The target is an acyl carrier protein from Acetobacteraceae, or possibly one domain of it, and the binder is a nanobody. Every structure and every effect on binding described here comes from computation, with no laboratory measurement behind it.

Target sequence: MRLVQENISPAEKGEILSDLAQLFRDVFDDQEIVLGPETTADDIVGWDSMSQVRLAVEIEHRFGVKIKSARMEKLRSVRGILELIGGRSTMVPV

Starting nanobody: EVQLVESGGGVVQPGGSLRLSCVASRIPFSLHNFAWYRQTPGNQRDWLATIIPSGSSQYADSVKGRFTVSRDNAKNTVYLQMNSLRPEDTALYYCRDRNTDYWGQGTLVTVSS

The two are predicted to dock like this:
């Protein structure tokens, strides 16, 4: 029921989101970026295919994950990125 | 047409407070990211703060702890609460819709005794 919830606490999600915001600021060269759960690529100035690839590489490196080509579209939202980082752990139904 | 209108600027003594408003129209306000900037003559605009739909925000170091950005989605309004104002805060203050890149016309804040 909760096999994967133990890897992502509310405090750990906050830390991941903070790290991710800094990755975005660095990749997009934009210190003004703030990320929330609702953030998508449409909210990010300068999003293009090159920056998306660079973001994928940085996420794999920083969080120790592998992002398969078929999952690259998940990078276009913060929710999708959080799924890639720790939510291969599906949200366990209550 | 998108419009952003700032108001609330004026003359205030050092140490005083002001609250700026930015009213937006003809945009899906509740979905957009907004930011405040200021500009002094002969200088580029300085970023001050960003706020996203959830209310989460980030501040420039120069104003952190003194300025607070907030939003009221029901009124399509972004606010900048400025406390402990200093003479160096004298500037023209702008709001910006970061999703559409529209800017307001600015509201002047003068901090002087």

The site is an acidic, mostly loop stretch of the target from Asp30 to Val45, with Asp42 and Asp43 in a helix and the hydrophobic Val34 and Leu35 among the charges. Numbering runs sequentially along each chain and follows no antibody scheme.

At the start, the target's Glu32 meets the nanobody's framework residues Tyr37 and Trp47, along with Thr50, Arg96 and Arg98. The nanobody's Pro53 and Ser54 touch target Glu38, and its Asn99 hydrogen-bonds to target Asp43. Each trial mutates the best design so far, called the parent, and is compared with it.

Trial 1. The nanobody's Ser56, in CDR2, only grazes the target's Val34. Is the Ser56Tyr variant predicted to bind worse than the parent?

Result: Yes, far worse. No reliable bound arrangement emerges, so there are no new contacts to inspect. Perhaps the ring does not fit with CDR2 positioned as it is.

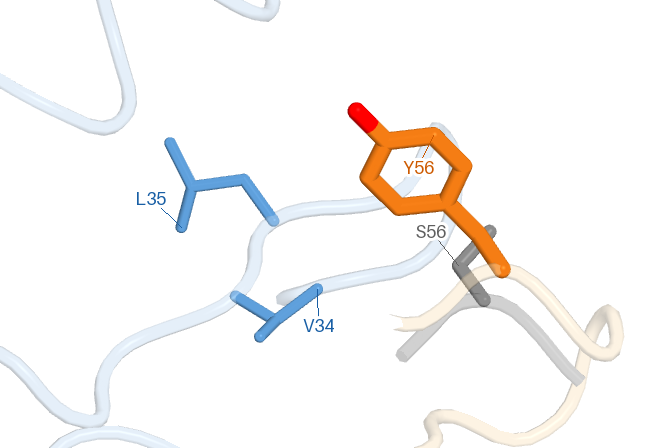
Ser56Tyr beside target Val34 and Leu35, with the old side chain in gray, the new one in orange and target residues in blue. Throughout, dashed lines are the polar contacts of just the one model drawn; the description keeps to bonds found in a majority of the models.

Trial 2. Asn33 in the nanobody's CDR1 brushes target Asp43, and Ser57 in CDR2 brushes target Val34. Do Asn33Asp and Ser57His together reduce the predicted affinity?

Result: Yes, it seems to fall sharply, and the binder finds no convincing placement. A new carboxylate could be repelled by Asp43, but the histidine may share the blame.

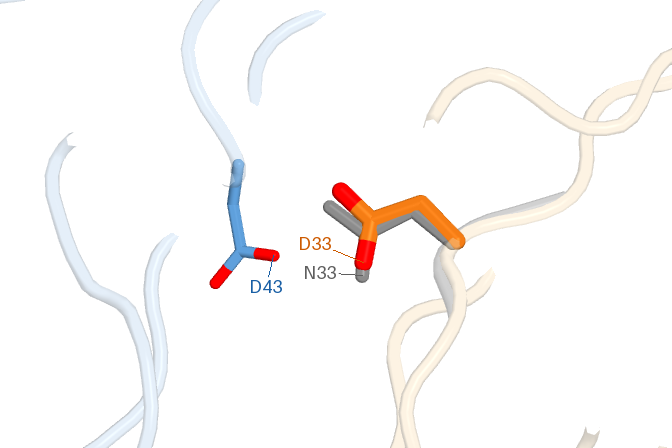
Asn33Asp near target Asp43, overlaid on the parent's pose.

Trial 3. Ser57 lies at the fringe of target Val34, while Arg98 in CDR3 forms salt bridges with target Asp30 and Glu32. True or false: Ser57Tyr with Arg98Lys would cost some predicted binding.

Result: False; it stays about the same, and the parent is kept. Tyr57 makes no more contact than serine, and Lys98 holds Glu32 but gives up Asp30. The Asp30 bridge may be dispensable, although the two mutations could offset each other.

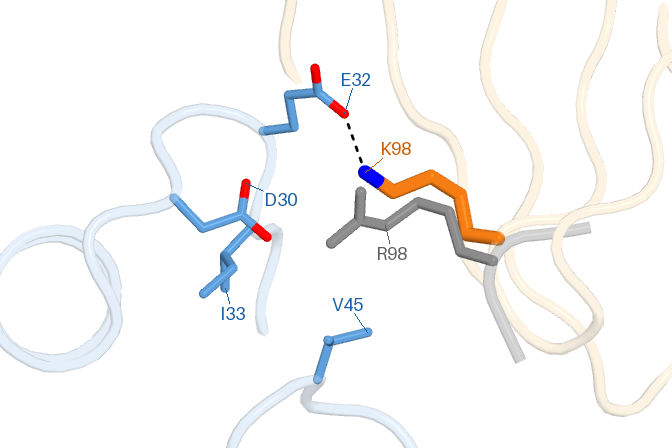
Arg98Lys with target Asp30, Glu32, Ile33 and Val45.

Trial 4. Ile52, in CDR2, rests against the target's Val34. Which direction does computed binding move with Ile52Pro?

Result: Steeply downward, with no dependable pose. Proline shortens the hydrophobic side chain and restricts the backbone, which this version of the loop may not accommodate.

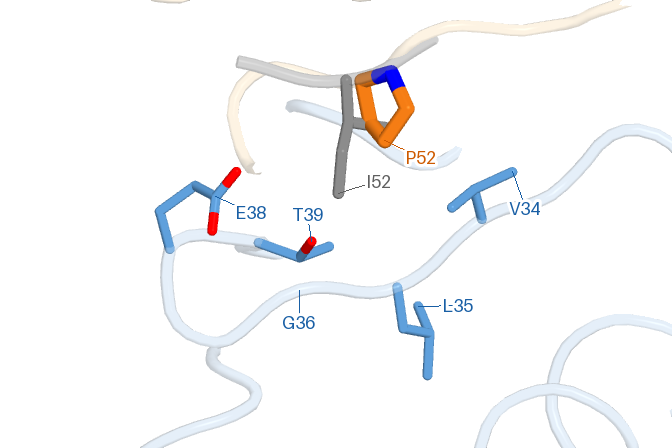
Ile52Pro overlaid on the parent's pose, near target Val34, Leu35, Gly36, Glu38 and Thr39.

Trial 5. Arg96, in CDR3, makes a salt bridge to the target's Glu32. What happens to predicted binding in the Arg96Met variant?

Result: It likely drops a long way, and the complex is left undefined. Methionine is long but neutral, so the charge is probably what Glu32 misses.

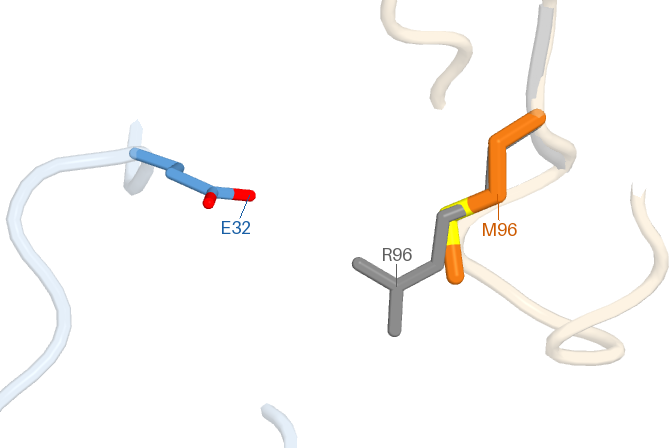
Arg96Met and target Glu32, overlaid on the parent's pose.

Trial 6. Gln58, in CDR2, lightly touches the target's Arg25 and Val34. Sort Gln58Tyr into one of three predicted bins: stronger binder, weaker binder or no change.

Result: Much weaker binder, with no trustworthy placement. Light contact need not mean spare room, and the ring may crowd the target.

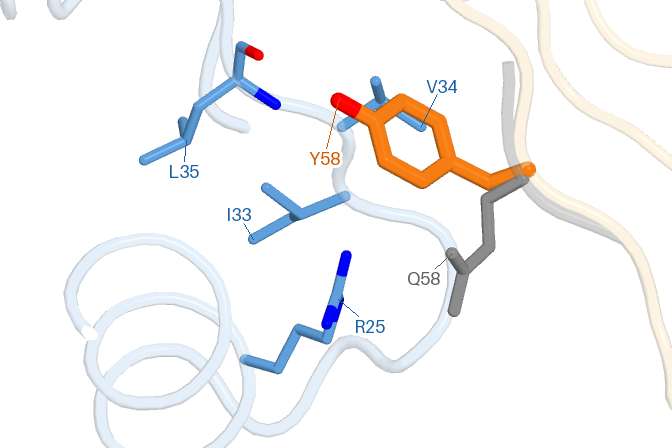
Gln58Tyr overlaid on the parent's pose, near target Arg25, Ile33, Val34 and Leu35.

Trial 7. The same Gln58, at the edge of target Arg25 and Val34, now becomes isoleucine. Is the Gln58Ile variant expected to bind worse than the parent?

Result: Yes, worse. Ile58 does pack against Val34, but the nanobody's Pro53 and Ser54 lose their hold on target Glu38. A contact gained at one end of CDR2 seems to be paid for elsewhere in the loop.

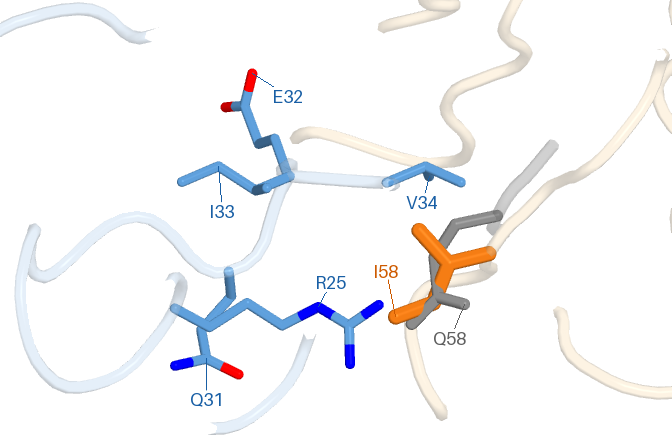
Gln58Ile with target Arg25, Gln31, Glu32, Ile33 and Val34.

Trial 8. Ile52 leans on target Val34, and Gln58 skims target Arg25 and Val34. Do Ile52Pro and Gln58Gly together reduce the modelled affinity?

Result: No, it seems to increase, and this variant becomes the parent. The pose shifts. Pro52 packs against both Val34 and Asp43, while Gly58 just grazes Val34. The nanobody's Asn33 now hydrogen-bonds to the backbone of target Asp43 and packs against target Val45. Pro53 gives up its packing on Glu38 for Asp43, Ser54 moves its hydrogen bonding the same way, and Asn99 loses its bond to Asp43.

Ile52Pro alone was predicted to be very damaging, so removing the side chain at 58 may allow a fit that suits proline. Gln58Gly is not tried alone, and the gain belongs to the pair.

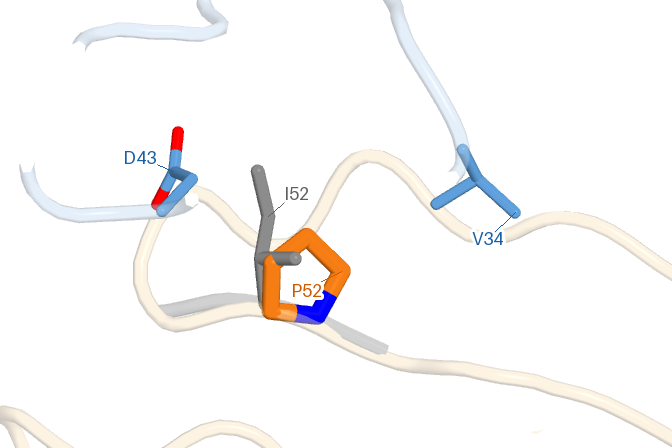
Ile52Pro with target Val34 and Asp43, the earlier binder superimposed on the variant's pose.

Trial 9. Ser54 in CDR2 now touches target Glu38 and hydrogen-bonds to Asp43 through both backbone and side chain, while Gly58 grazes Val34. True or false: Ser54Gly with Gly58Asn would cost predicted binding.

Result: True, a great deal is lost, and no clear pose remains. The pair removes a hydroxyl that serves Asp43 and restores bulk at 58; this trial cannot separate the two.

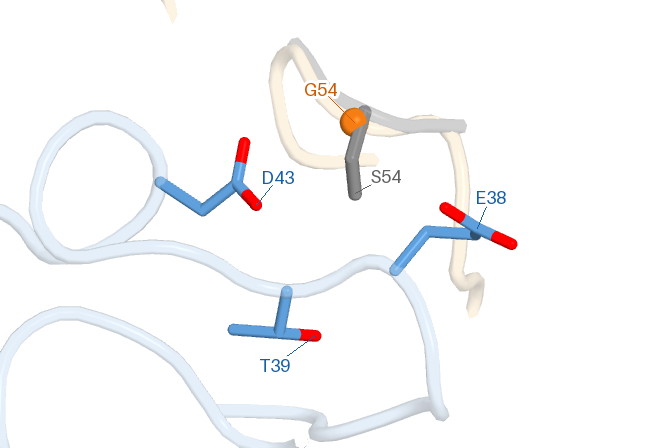
Ser54Gly overlaid on the parent's pose, near target Glu38, Thr39 and Asp43.

Trial 10. In the current parent, Ser56 makes glancing contact with target Val34, Gly36, Glu38 and Thr39. Which direction does computed binding move with Ser56Tyr?

Result: Upward, and Tyr56 joins Pro52 and Gly58 in the parent. The ring lies against target Val34, Leu35 and Gly36, probably covering a nonpolar surface that serine is too small to reach. The same mutation fared very poorly in trial 1, so its value appears to depend on the reshaped CDR2 and shifted pose.

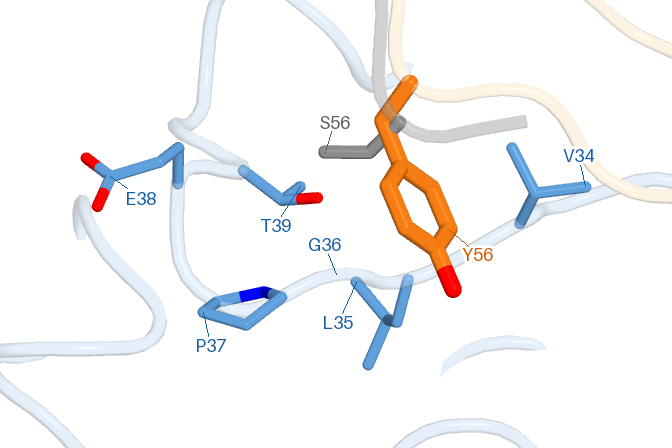
Ser56Tyr along the target stretch from Val34 to Thr39.

Trial 11. Arg96 still pairs with the charge of target Glu32. What happens to predicted binding in the Arg96Ser variant?

Result: It likely goes down. Ser96 makes no consistent contact with the target. As with methionine earlier, the simplest reading is that a neutral residue cannot replace the salt bridge.

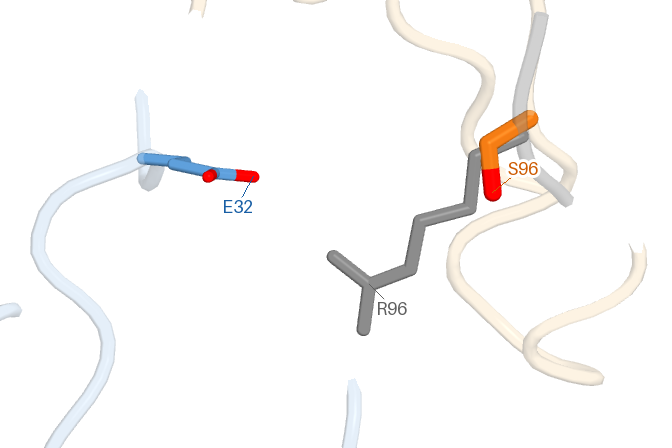
Arg96Ser opposite target Glu32.

Trial 12. In CDR2, Pro53 sits against target Asp43 and Ser57 brushes target Val34. Sort Pro53Val with Ser57Arg by prediction: stronger binder, weaker binder or no change.

Result: Much weaker binder. Val53 gains a backbone hydrogen bond to Asp43, and Arg57 remains marginal. However, the nanobody's Asn33 trades packing on Val45 for packing on Asp43, and Thr50 loses its hydrogen bond to the Glu32 backbone. Either mutation may have unsettled the wider fit.

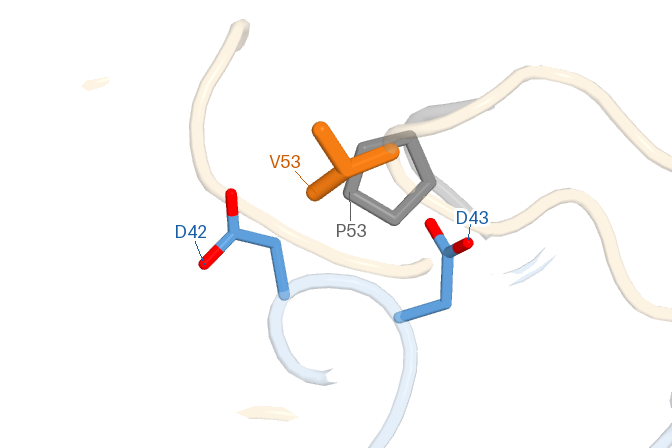
Pro53Val beside target Asp42 and Asp43.

Trial 13. Arg98 bridges the target's Asp30 and Glu32. Is the Arg98Tyr variant predicted to bind worse than the parent?

Result: Yes, far worse, with no credible bound arrangement. Lysine was tolerated here in an earlier pair, which suggests that these acids need a positive partner, though the ring's bulk may also hurt.

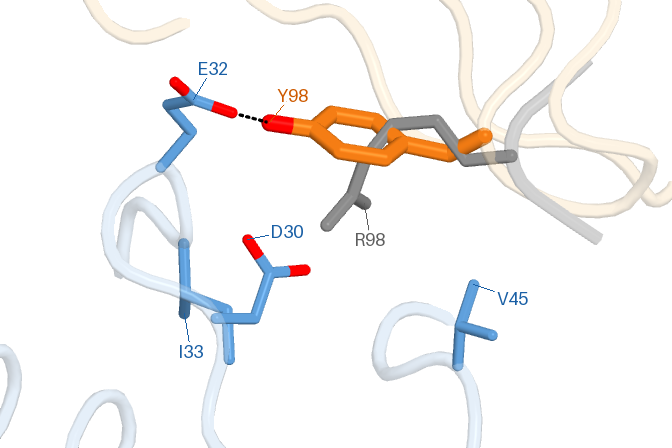
Arg98Tyr with target Asp30, Glu32, Ile33 and Val45.

Trial 14. Thr50, in CDR2, hydrogen-bonds to the backbone of target Glu32 and packs against Val34. Does Thr50Tyr reduce the expected affinity?

Result: Yes, it seems to fall heavily, and the pose becomes uncertain. Threonine offers a hydroxyl and a methyl group at short range, whereas tyrosine probably overfills the space and carries its hydroxyl too far out.

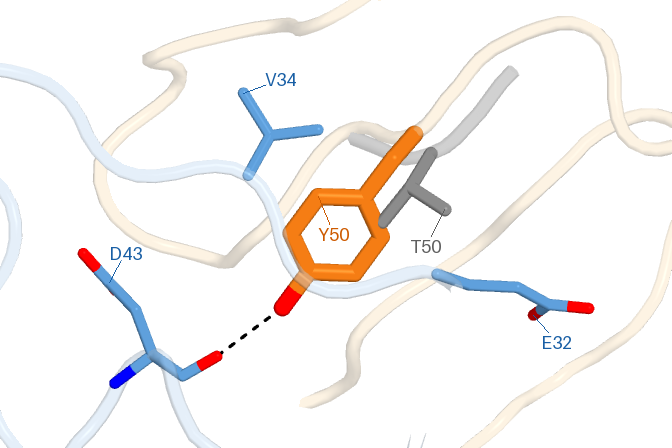
Thr50Tyr with target Glu32, Val34 and Asp43.

Trial 15. Gly58 makes only faint contact with target Val34. True or false: Gly58Asn on its own would cost predicted binding.

Result: True, much is lost, and no settled pose is found. This mutation could therefore account for trial 9 by itself, leaving the effect of Ser54Gly unknown. The fit may need glycine's smallness or its backbone freedom.

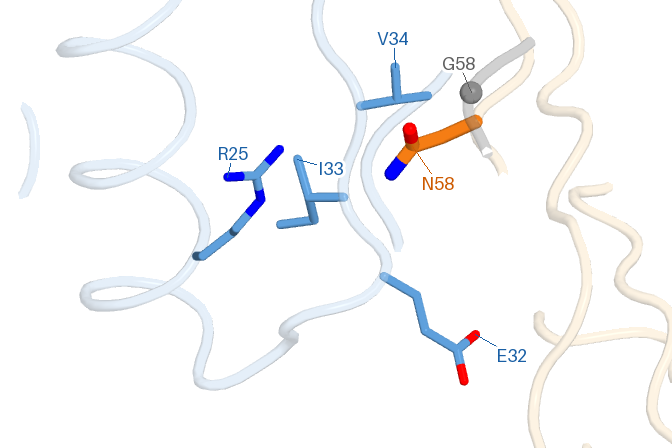
Gly58Asn with target Arg25, Glu32, Ile33 and Val34.

Trial 16. Thr50 touches the target's Glu32 backbone and Val34, and Ser54 hydrogen-bonds to its Asp43. Which direction does computed binding move with Thr50Leu plus Ser54Lys?

Result: Far downward, without a reliable placement. Both small hydroxyl side chains give way to larger ones, and either change could be responsible. A lysine near the target's acids does not rescue the pair.

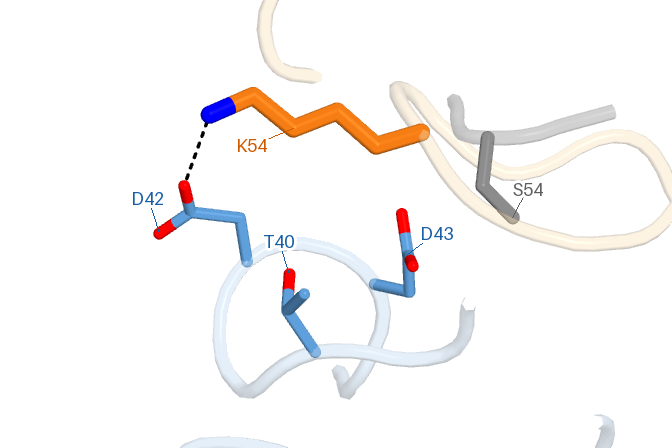
Ser54Lys with target Thr40, Asp42 and Asp43.

Trial 17. Tyr56 covers the target's Val34, Leu35 and Gly36. What happens to predicted binding in the Tyr56Glu variant?

Result: It likely goes down. Glu56 touches Gly36 and Glu38 and hydrogen-bonds to the Glu38 backbone, but leaves Val34 and Leu35. The new bond apparently cannot repay the lost hydrophobic packing, especially with a negative charge beside an acid.

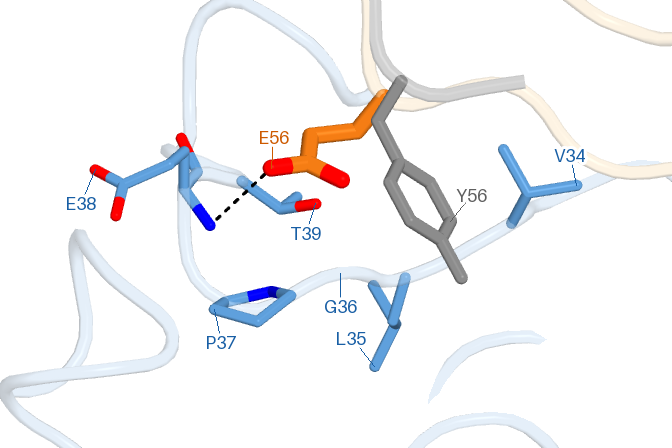
Tyr56Glu along the target stretch from Val34 to Thr39.

Trial 18. Gly58, with no side chain, lies just within reach of target Val34. Sort Gly58Tyr by prediction: stronger binder, weaker binder or no change.

Result: Much weaker binder, and no pose can be trusted. Together with the asparagine variant, this suggests that the shifted fit leaves little room at 58.

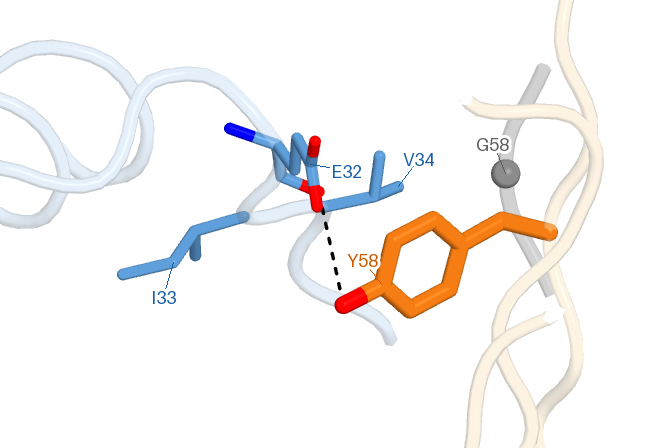
Gly58Tyr with target Glu32, Ile33 and Val34.

Trial 19. Asn33 hydrogen-bonds to the backbone of target Asp43 and packs against Val45, which Asn99 in CDR3 only brushes. Is the variant with Asn33Thr and Asn99Asp predicted to bind worse than the parent?

Result: Yes, far worse. Thr33 merely grazes Asp43 and Val45, losing the hydrogen bond, and Asp99 stays at the fringe of Val45. Threonine's shorter reach and the extra negative charge facing an acidic site are both plausible causes.

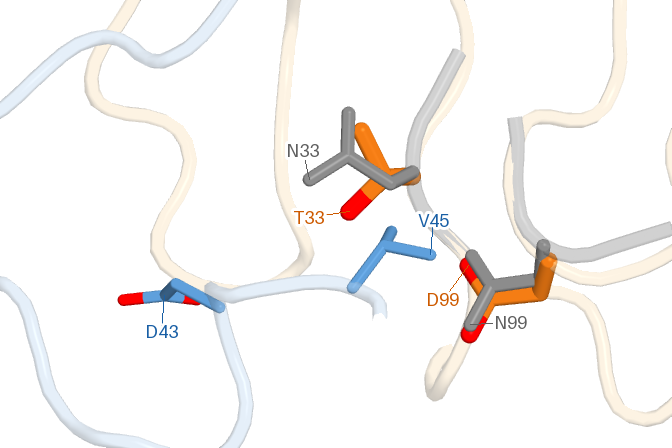
Asn33Thr and Asn99Asp with target Asp43 and Val45.

The best design is the one from trial 10, carrying Ile52Pro, Ser56Tyr and Gln58Gly. It is predicted to bind far better than the starting nanobody, although its modelled interface is only moderately certain.

Final nanobody: EVQLVESGGGVVQPGGSLRLSCVASRIPFSLHNFAWYRQTPGNQRDWLATIPPSGYSGYADSVKGRFTVSRDNAKNTVYLQMNSLRPEDTALYYCRDRNTDYWGQGTLVTVSS

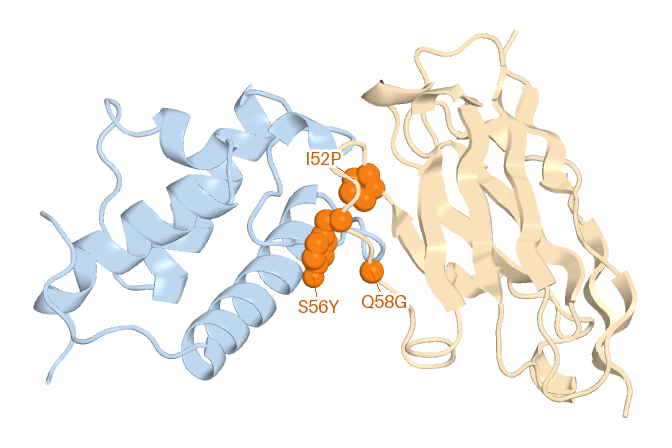
The final complex, with the target in pale blue, the binder in pale orange and the side chains that differ from the start as orange spheres.

So what does this target want from a binder? The predictions favor positive charge around its Glu32, supplied by the nanobody's Arg96 and by Arg98, which also reaches Asp30; lysine may serve at 98. Framework Tyr37 and Trp47 complete that contact, though neither is varied here. Along the target's Val34, Leu35 and Gly36, they favor a compact threonine at nanobody position 50 and an aromatic ring at 56, the latter only once Pro52 and Gly58 are in place. The target's Asp43 is met by Pro52 and Pro53 and by hydrogen bonds from the small polar Asn33 and Ser54, although positions 33, 53 and 54 are only ever changed in pairs.

The predictions argue against neutral residues at 96 or 98, bulk at 50, a side chain at 58 in the shifted pose and, more tentatively, added acids facing this acidic surface. Above all, they favor treating CDR2 as a unit, since the same mutation can help or harm depending on its neighbors.